# Tuning a nanobody against a DUF4332 protein

The starting design is a 125-residue nanobody, modelled against a largely helical site on a DUF4332 domain-containing protein from Candidatus Omnitrophica bacterium 4484_70.2. The structures are computed, and every verdict on binding is a prediction drawn from a modelled interface, not a measurement.

Target sequence: MIDPGLNFFIKELVHYLKVEKVKELIEKDLDLVEYVKSKYGVWMGIVMGFLAGKPHLLQQLKNITTSDLLKMIKETRPDIYKVLETDKGKKWIEKQDLSKFFQF

Starting nanobody: QVQLQESGGGLVQAGGSLRLSCAASGRISGDVLYGWFRKAPGKEREFVAAIDWNKGKTYYADSVKGRFAFSRDNAKNTVYLQMNSLKPEDTAVYYCVAIAVETSSSGNEYASEYWGQGTQVTVSS

The two are predicted to dock like this:
Amino acid sequence: MIDPGLNFFIKELVHYLKVEKVKELIEKDLDLVEYVKSKYGVWMGIVMGFLAGKPHLLQQLKNITTSDLLKMIKETRPDIYKVLETDKGKKWIEKQDLSKFFQF
Amino acid sequence: QVQLQESGGGLVQAGGSLRLSCAASGRISGDVLYGWFRKAPGKEREFVAAIDWNKGKTYYADSVKGRFAFSRDNAKNTVYLQMNSLKPEDTAVYYCVAIAVETSSSGNEYASEYWGQGTQVTVSS
């Protein structure tokens, strides 16, 4: 189970991510993490620098899985979840390496 | 539960100044990172400024550097965003966020996120 306070920027991403963009990423086979970093990299870098030196939190963040992400999407963004249920969407999400969010 | 309250928004002429405030309804223990974001109609929300409360380090988006200044008042548990030389393109709803690293009763660290409801800033030409 993901600690809600620990995974705040993943929750923020899911909240503001547009379904049309997800469709585009799937269709073009683009990396989710690289897209998010290109869009929100300044804030994410500041947050990760702030969290540096919190080894317990870093360990929890590194354990986030695509299964955890999908659960959050299913609960809060059913429009995006429908796109991810397609055969192409399933293959695309399984390729994503969420640990790359926390490589700074 | 802690709530963030923004204030200080309003209508101002281009070239003018405003000071936004973000006050926490209670104390946020531990290390805290405060941030300001803004959302204009037809645009995605964008990062404006941040301060690492405990270290005092500030960060600014390129579009506001030299015009906006972040500061804090430890006694009032409040952060401020001084906005000078305002332009019509600064028009937006401004949101305050706080990210705190806290310690549970079991001694584990965790992060909490707090958002304000937003304050409107309108810059007329």
């Amino acid at each position: 189970m993901i600690d809600p306070g620990l995974n705040f920027f993943i929750k923020e991403l899911v909240h503001y991510l547009k379904v049309e963009k997800v469709k585009e990423l799937i269709e073009k086979d683009l990396d989710l993490v690289e897209y998010v970093k290109s869009k929100y990299g300044v804030w994410m870098g500041i947050v990760m620098g702030f969290l540096a030196g919190k080894p317990h939190l870093l360990q929890q963040l590194k354990n986030i899985t695509t299964s955890d992400l999908l659960k959050m999407i299913k609960e809060t963004r059913p429009d995006i979840y429908k796109v991810l249920e397609t055969d192409k969407g399933k293959k695309w999400i399984e390729k994503q390496d969420l640990s790359k969010f926390f490589q700074f | 539960q802690v709530q963030l309250q923004e204030s200080g928004g309003g209508l101002v002429q281009a070239g003018g100044s405003l000071r936004l405030s973000c006050a926490a309804s209670g104390r946020i223990s531990g290390d805290v990172l405060y941030g300001w974001f803004r959302k204009a109609p037809g645009k995605e929300r964008e990062f404006v400024a941040a301060i690492d409360w405990n270290k005092g380090k500030t960060y600014y988006a390129d579009s506001v550097k030299g015009r906006f200044a972040f500061s804090r008042d430890n006694a009032k548990n409040t952060v401020y965003l001084q906005m000078n030389s305002l332009k019509p393109e600064d028009t937006a709803v401004y949101y305050c966020v706080a990210i705190a690293v806290e310690t549970s009763s079991s001694g584990n660290e965790y992060a909490s996120e707090y958002w304000g409801q937003g304050t409107q800033v309108t810059v007329s030409s």

With each chain numbered sequentially, the nanobody's L33, F37, F47, V97 and I99 gather around the target's W43, part of a hydrophobic patch that includes I46, V47 and F50. CDR3 also reaches the target's F8 and L57. Salt bridges join binder D31 to target K54 and binder R45 to target E12.

Each variant makes one mutation in the current lead, the best design so far, and is compared with it.

## L33S

What happens with serine at position 33 in CDR1? The variant is a far poorer predicted binder. Leucine nestles against the target's W43, I46, V47 and F50, whereas the serine variant has no reliable modelled pose. A small polar side chain probably leaves too much of this greasy patch uncovered.

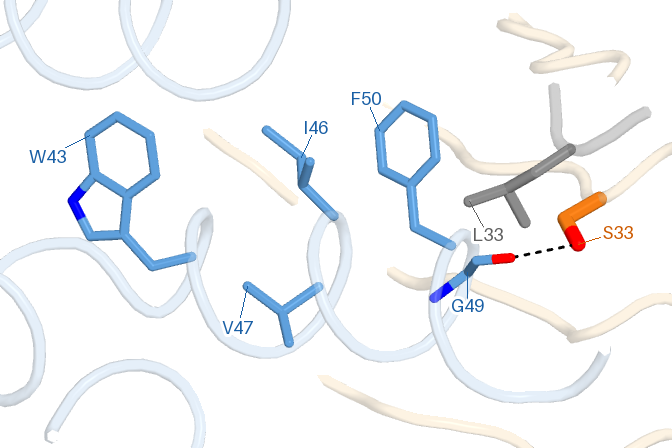
L33S beside target W43, I46, V47 and F50, with the old side chain in gray, the new one in orange and target residues in blue. Only one of the repeated predictions is pictured each time, with dashes for its possible hydrogen bonds; a bond that most other predictions lack is treated as absent in the text.

## S112L

How does leucine fare at 112 in CDR3? The mutation is predicted to be harmless but brings no gain. Serine only grazes the target's G5, and leucine finds no lasting partner. Binder E109 settles against target K54, but the lead stays as it is.

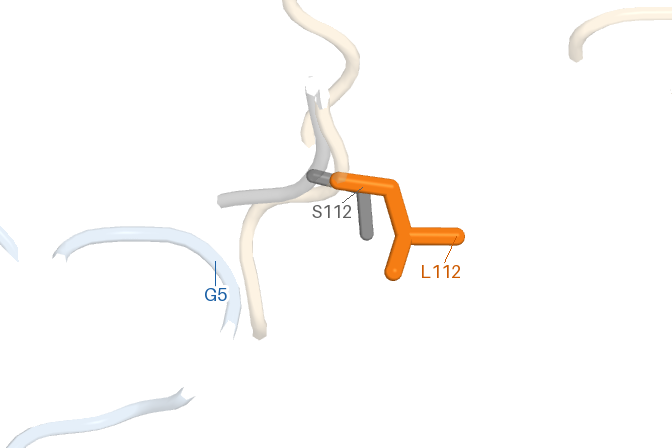
S112L with target G5.

## E109Y

What about tyrosine at 109 in CDR3? This is a poorer predicted binder. Glutamate lightly brushes the target's K54, H56, L57 and Q60, while tyrosine lies against H56 and L57. The closer contact does not pay, perhaps because it costs a negative charge near K54.

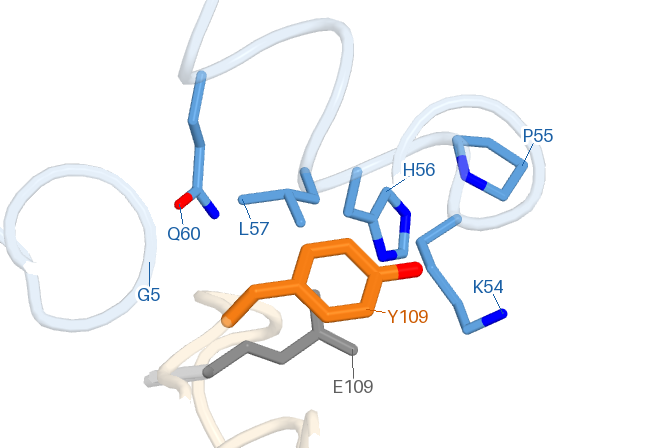
E109Y near target K54, H56, L57 and Q60, with the old binder laid onto the new pose.

## E113Y

And tyrosine at 113, further along CDR3? The mutation is predicted to be helpful. Glutamate touches the target's F8; tyrosine keeps that contact and also rests against target E12, forming a hydrogen bond with it. An aromatic ring plausibly suits F8, and the swap removes a negative charge near the acidic E12.

Elsewhere, binder F37 gains target Y40 and binder W115 gains target K11, though binder D31 loses its salt bridge. E113Y is carried forward in the current lead.

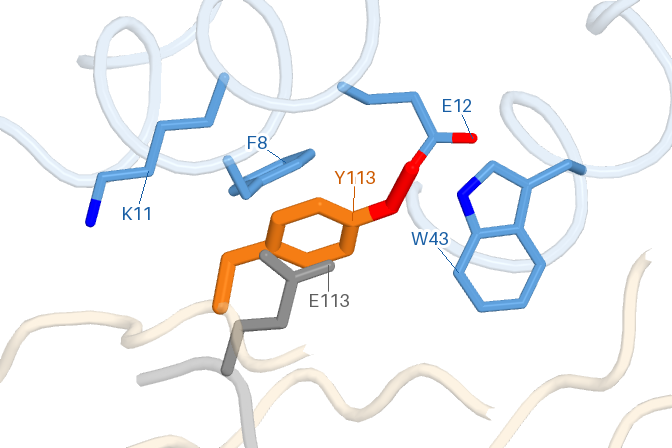
E113Y among target F8, K11, E12 and W43.

## I99N

What does asparagine do at 99 in CDR3? Predicted binding weakens. In the current lead, isoleucine sits among the target's F8, W43, V47 and F50, but asparagine only skims the last two. A polar amide is likely a poor substitute in such nonpolar surroundings.

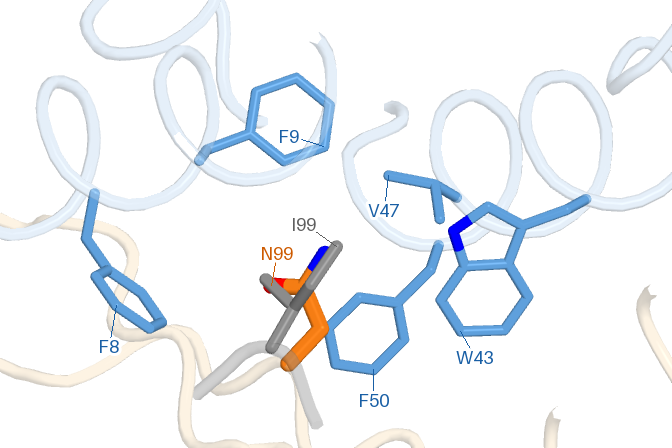
I99N with target F8, F9, W43, V47 and F50.

## L33W

How does position 33 respond to tryptophan? The change is predicted to be very harmful. Leucine's fit against target W43, I46, V47 and F50 gives way to a complex that cannot be modelled with confidence. Taken with serine, this suggests that size and shape matter as well as hydrophobicity.

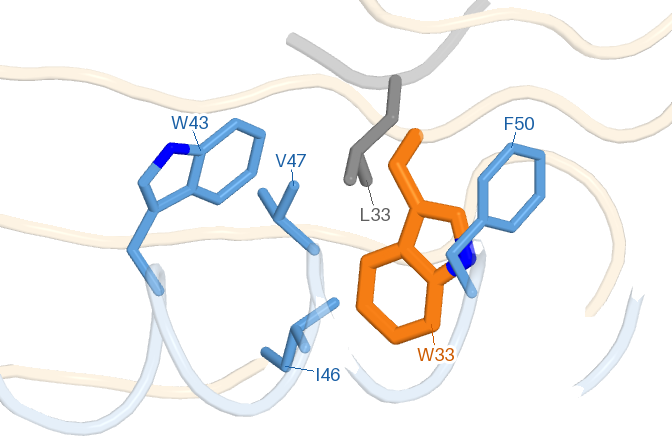
L33W beside target W43, I46, V47 and F50.

## A50E

What if the nanobody's A50, in CDR2, becomes glutamate? The result is a much poorer predicted binder. Alanine's methyl group meets the target's I46, and with glutamate no dependable pose emerges. Extra bulk, a charge against a nonpolar surface, or both could be responsible.

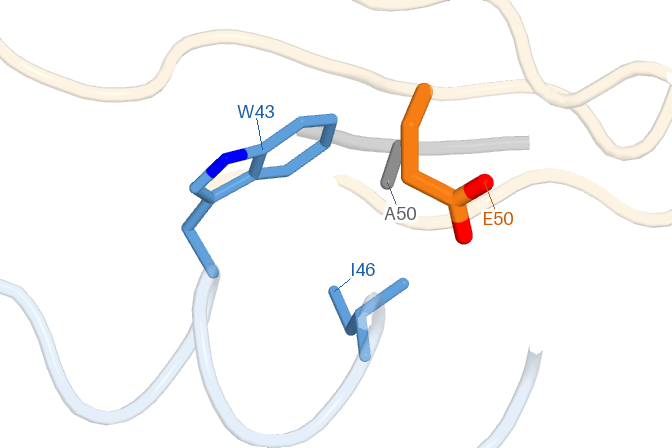
A50E next to target W43 and I46.

## A50V

And valine in the same place? This too is predicted to be very harmful. Alanine's contact with target I46 again gives way to an uncertain pose. Since valine is uncharged, lack of room is the simplest explanation that covers both mutations.

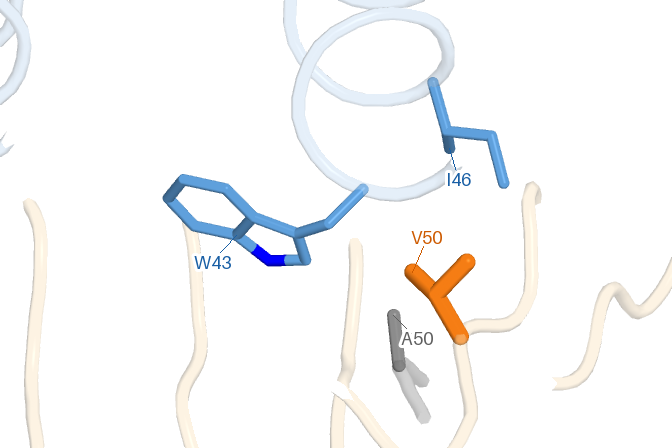
A50V next to target W43 and I46.

## A111V

How does the same swap play out at 111 in CDR3? Here it makes a better predicted binder. Alanine sits loosely by the target's P4, F8 and L57. Valine fits against D3, G5, L6 and L57, and its backbone forms a hydrogen bond with D3. It seems to fill space that alanine leaves empty.

Binder I99 loses target F8 and binder W115 loses target K11, yet the balance is favorable. A111V joins E113Y in the current lead.

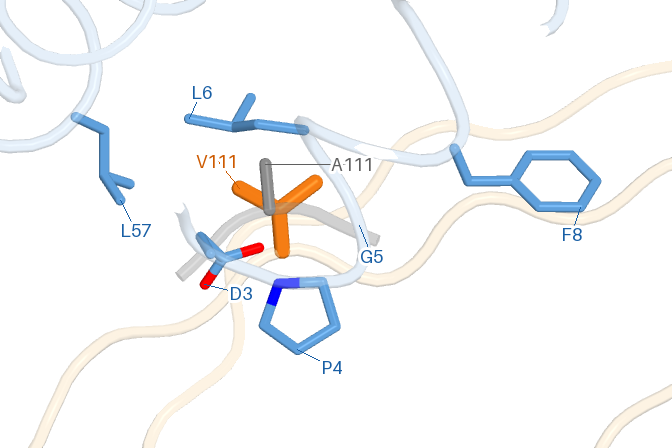
A111V among target D3, P4, G5, L6, F8 and L57.

## V111L

What does leucine make of that position? The mutation is predicted to be harmful. Leucine keeps the target's G5 and L57 and reaches L51, but gives up L6 and D3, including the backbone hydrogen bond. With alanine apparently too small, leucine may be too long to seat the loop as valine does.

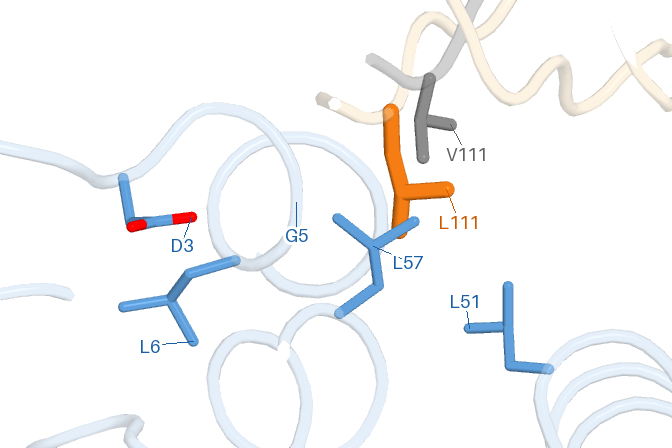
V111L among target D3, G5, L6, L51 and L57.

## Y110Q

What follows when Y110 in CDR3 becomes glutamine? Predicted binding falls sharply. Both residues only graze the target's D3, so direct contact does not explain it. Elsewhere, binder F37 leaves target Y40, binder E44 loses its hydrogen bond to target Y35, and binder E109 loses the salt bridge it now makes with target K54. The ring may help shape CDR3.

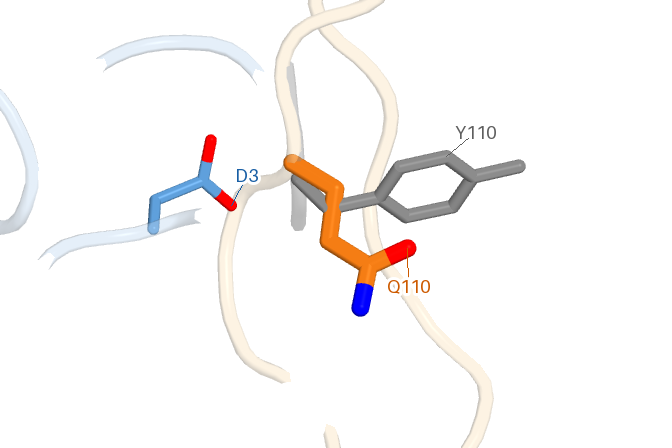
Y110Q with target D3.

## V32A

How about alanine at 32 in CDR1? This variant is a far poorer predicted binder. Valine and alanine alike make only glancing contact with the target's F50. The losses lie elsewhere: binder F37, E44 and D52 part from target Y40, K39 and F50, respectively. Valine may brace the loop that presents L33, though the contacts cannot establish that.

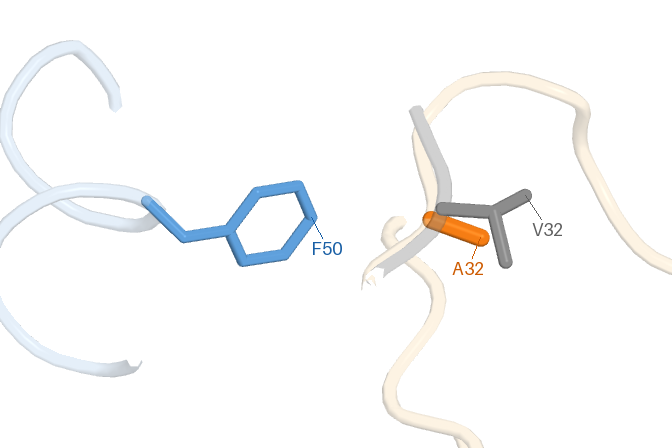
V32A with target F50.

## Y113K

What does lysine bring to position 113? The mutation is predicted to be strongly harmful. In the current lead, tyrosine lies against the target's F8, F9 and E12. Lysine keeps F8 and forms a salt bridge with E12 but loses F9, while binder F37 and E44 lose their hold on target Y40, Y35 and K39. Tyrosine outdoes both charged residues tried here, suggesting that its ring matters more than charge pairing.

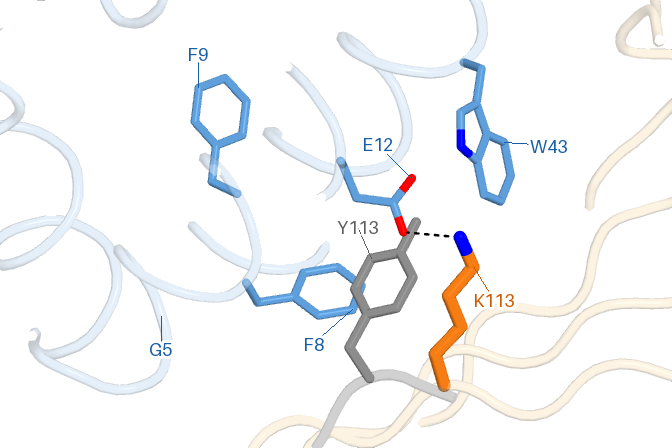
Y113K among target G5, F8, F9, E12 and W43.

## Y110F

And phenylalanine at 110? Predicted binding is essentially unchanged, so the lead keeps tyrosine. Either ring just brushes the target's D3. Set beside the glutamine result, this suggests that the ring matters and the hydroxyl is dispensable.

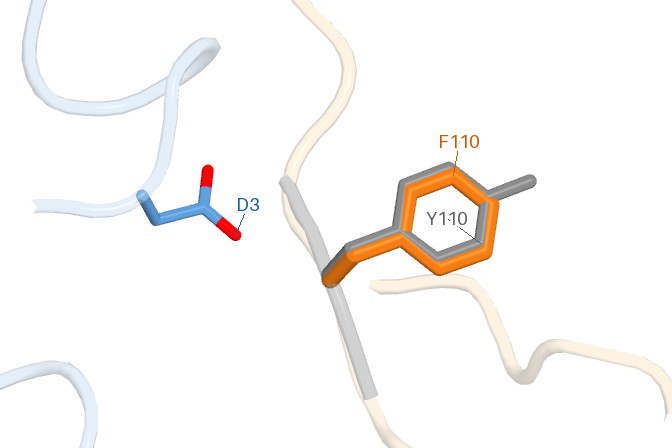
Y110F with target D3.

## K57T

What happens when the nanobody's K57, in CDR2, becomes threonine? The swap is predicted to be harmless, without improving on the lead. Neither side chain stays in touch with the target, which probably explains the indifference.

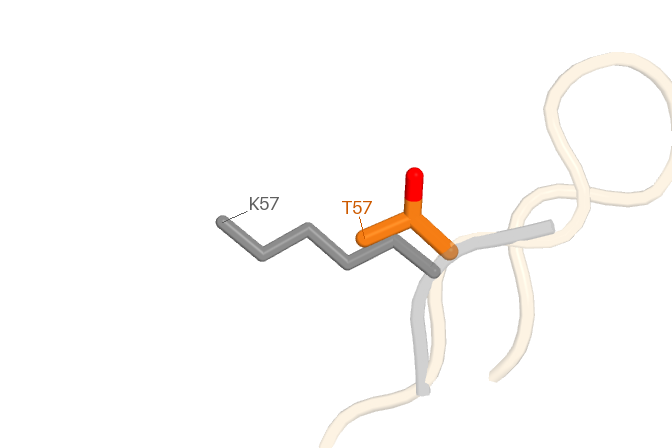
K57T, with no target residue close enough to be drawn.

## D31E

How does glutamate compare with aspartate at 31 in CDR1? It is neither a better nor a poorer predicted binder, and aspartate stays. In these models both lie against the target's F50 and form a salt bridge with K54, so the extra methylene seems easily accommodated.

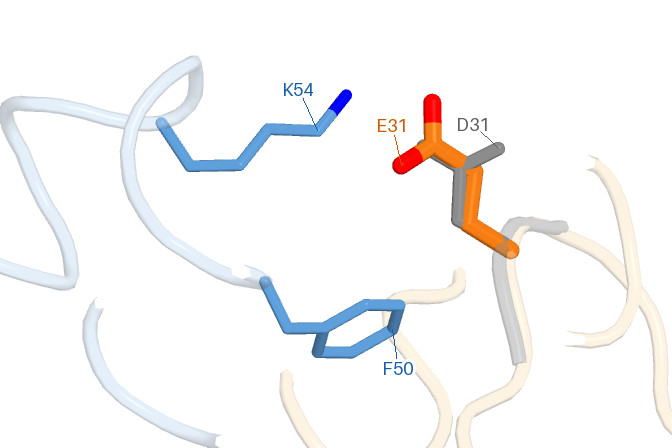
D31E with target F50 and K54.

## E109W

What about tryptophan at 109? The variant is a much poorer predicted binder. Glutamate in the current lead touches the target's H56 and makes a salt bridge with K54, while tryptophan keeps only H56. The hydrogen bonds from binder V111 to target D3 and binder E44 to target Y35 also vanish. As with tyrosine, a ring appears to be a poor trade for the negative charge.

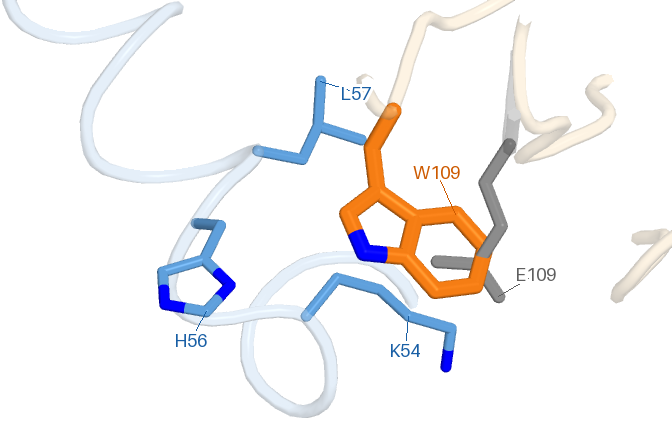
E109W near target K54, H56 and L57.

## L33D

How does aspartate fare at position 33? It is predicted to be very harmful. Leucine's contacts with target W43, I46, V47 and F50 are replaced by no trustworthy pose at all. Aspartate is near leucine in size, but burying its charge in this patch would likely be costly.

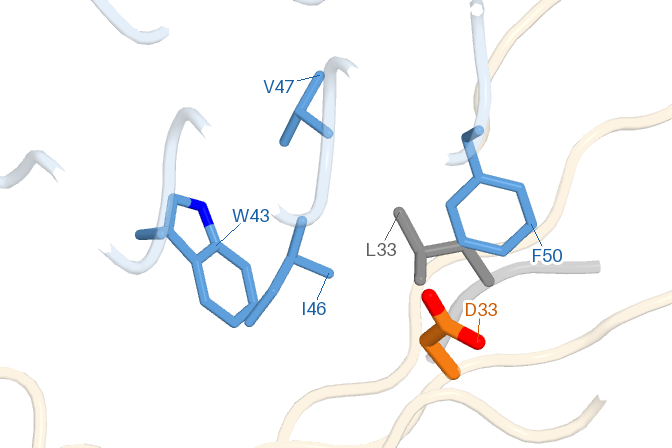
L33D beside target W43, I46, V47 and F50.

## The final design

The best design overall carries E113Y and A111V. It is a far better predicted binder than the start, and its interface is modelled with confidence.

Final nanobody: QVQLQESGGGLVQAGGSLRLSCAASGRISGDVLYGWFRKAPGKEREFVAAIDWNKGKTYYADSVKGRFAFSRDNAKNTVYLQMNSLKPEDTAVYYCVAIAVETSSSGNEYVSYYWGQGTQVTVSS

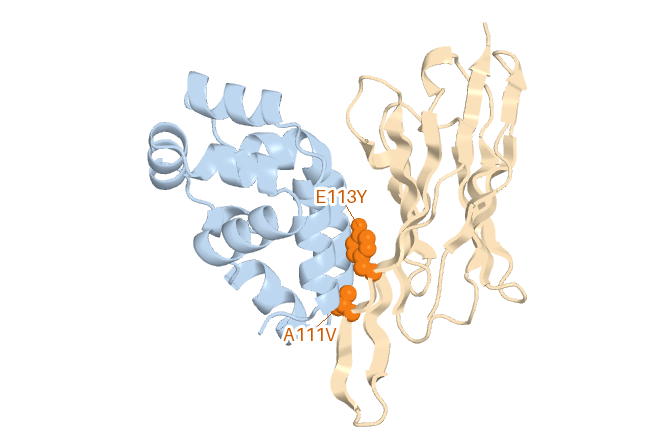
The final complex, with the target in pale blue, the nanobody in pale orange and the side chains changed by E113Y and A111V as orange spheres.

## What this target wants

The predictions favor well-fitted nonpolar side chains over the target's W43, I46, V47 and F50. That means leucine at binder position 33, isoleucine at 99 and a small alanine at 50. Polar residues at 33 or 99, and extra bulk at 33 or 50, are best avoided. Binder F37, F47, V97 and V101 also cover the hydrophobic face, though they are untested.

Near the target's N-terminus, the models prefer valine at binder 111, between target L6 and L57, over both alanine and leucine. At 113 they prefer tyrosine, against target F8, F9 and E12, over either charged residue tried.

Around the target's K54, they favor keeping acids: glutamate rather than an aromatic at binder 109, while aspartate and glutamate serve equally at 31. Finally, light contact does not make a position free to change. The swaps at binder 57 and 112 are predicted to be harmless, but the models favor keeping valine at 32 and an aromatic ring at 110.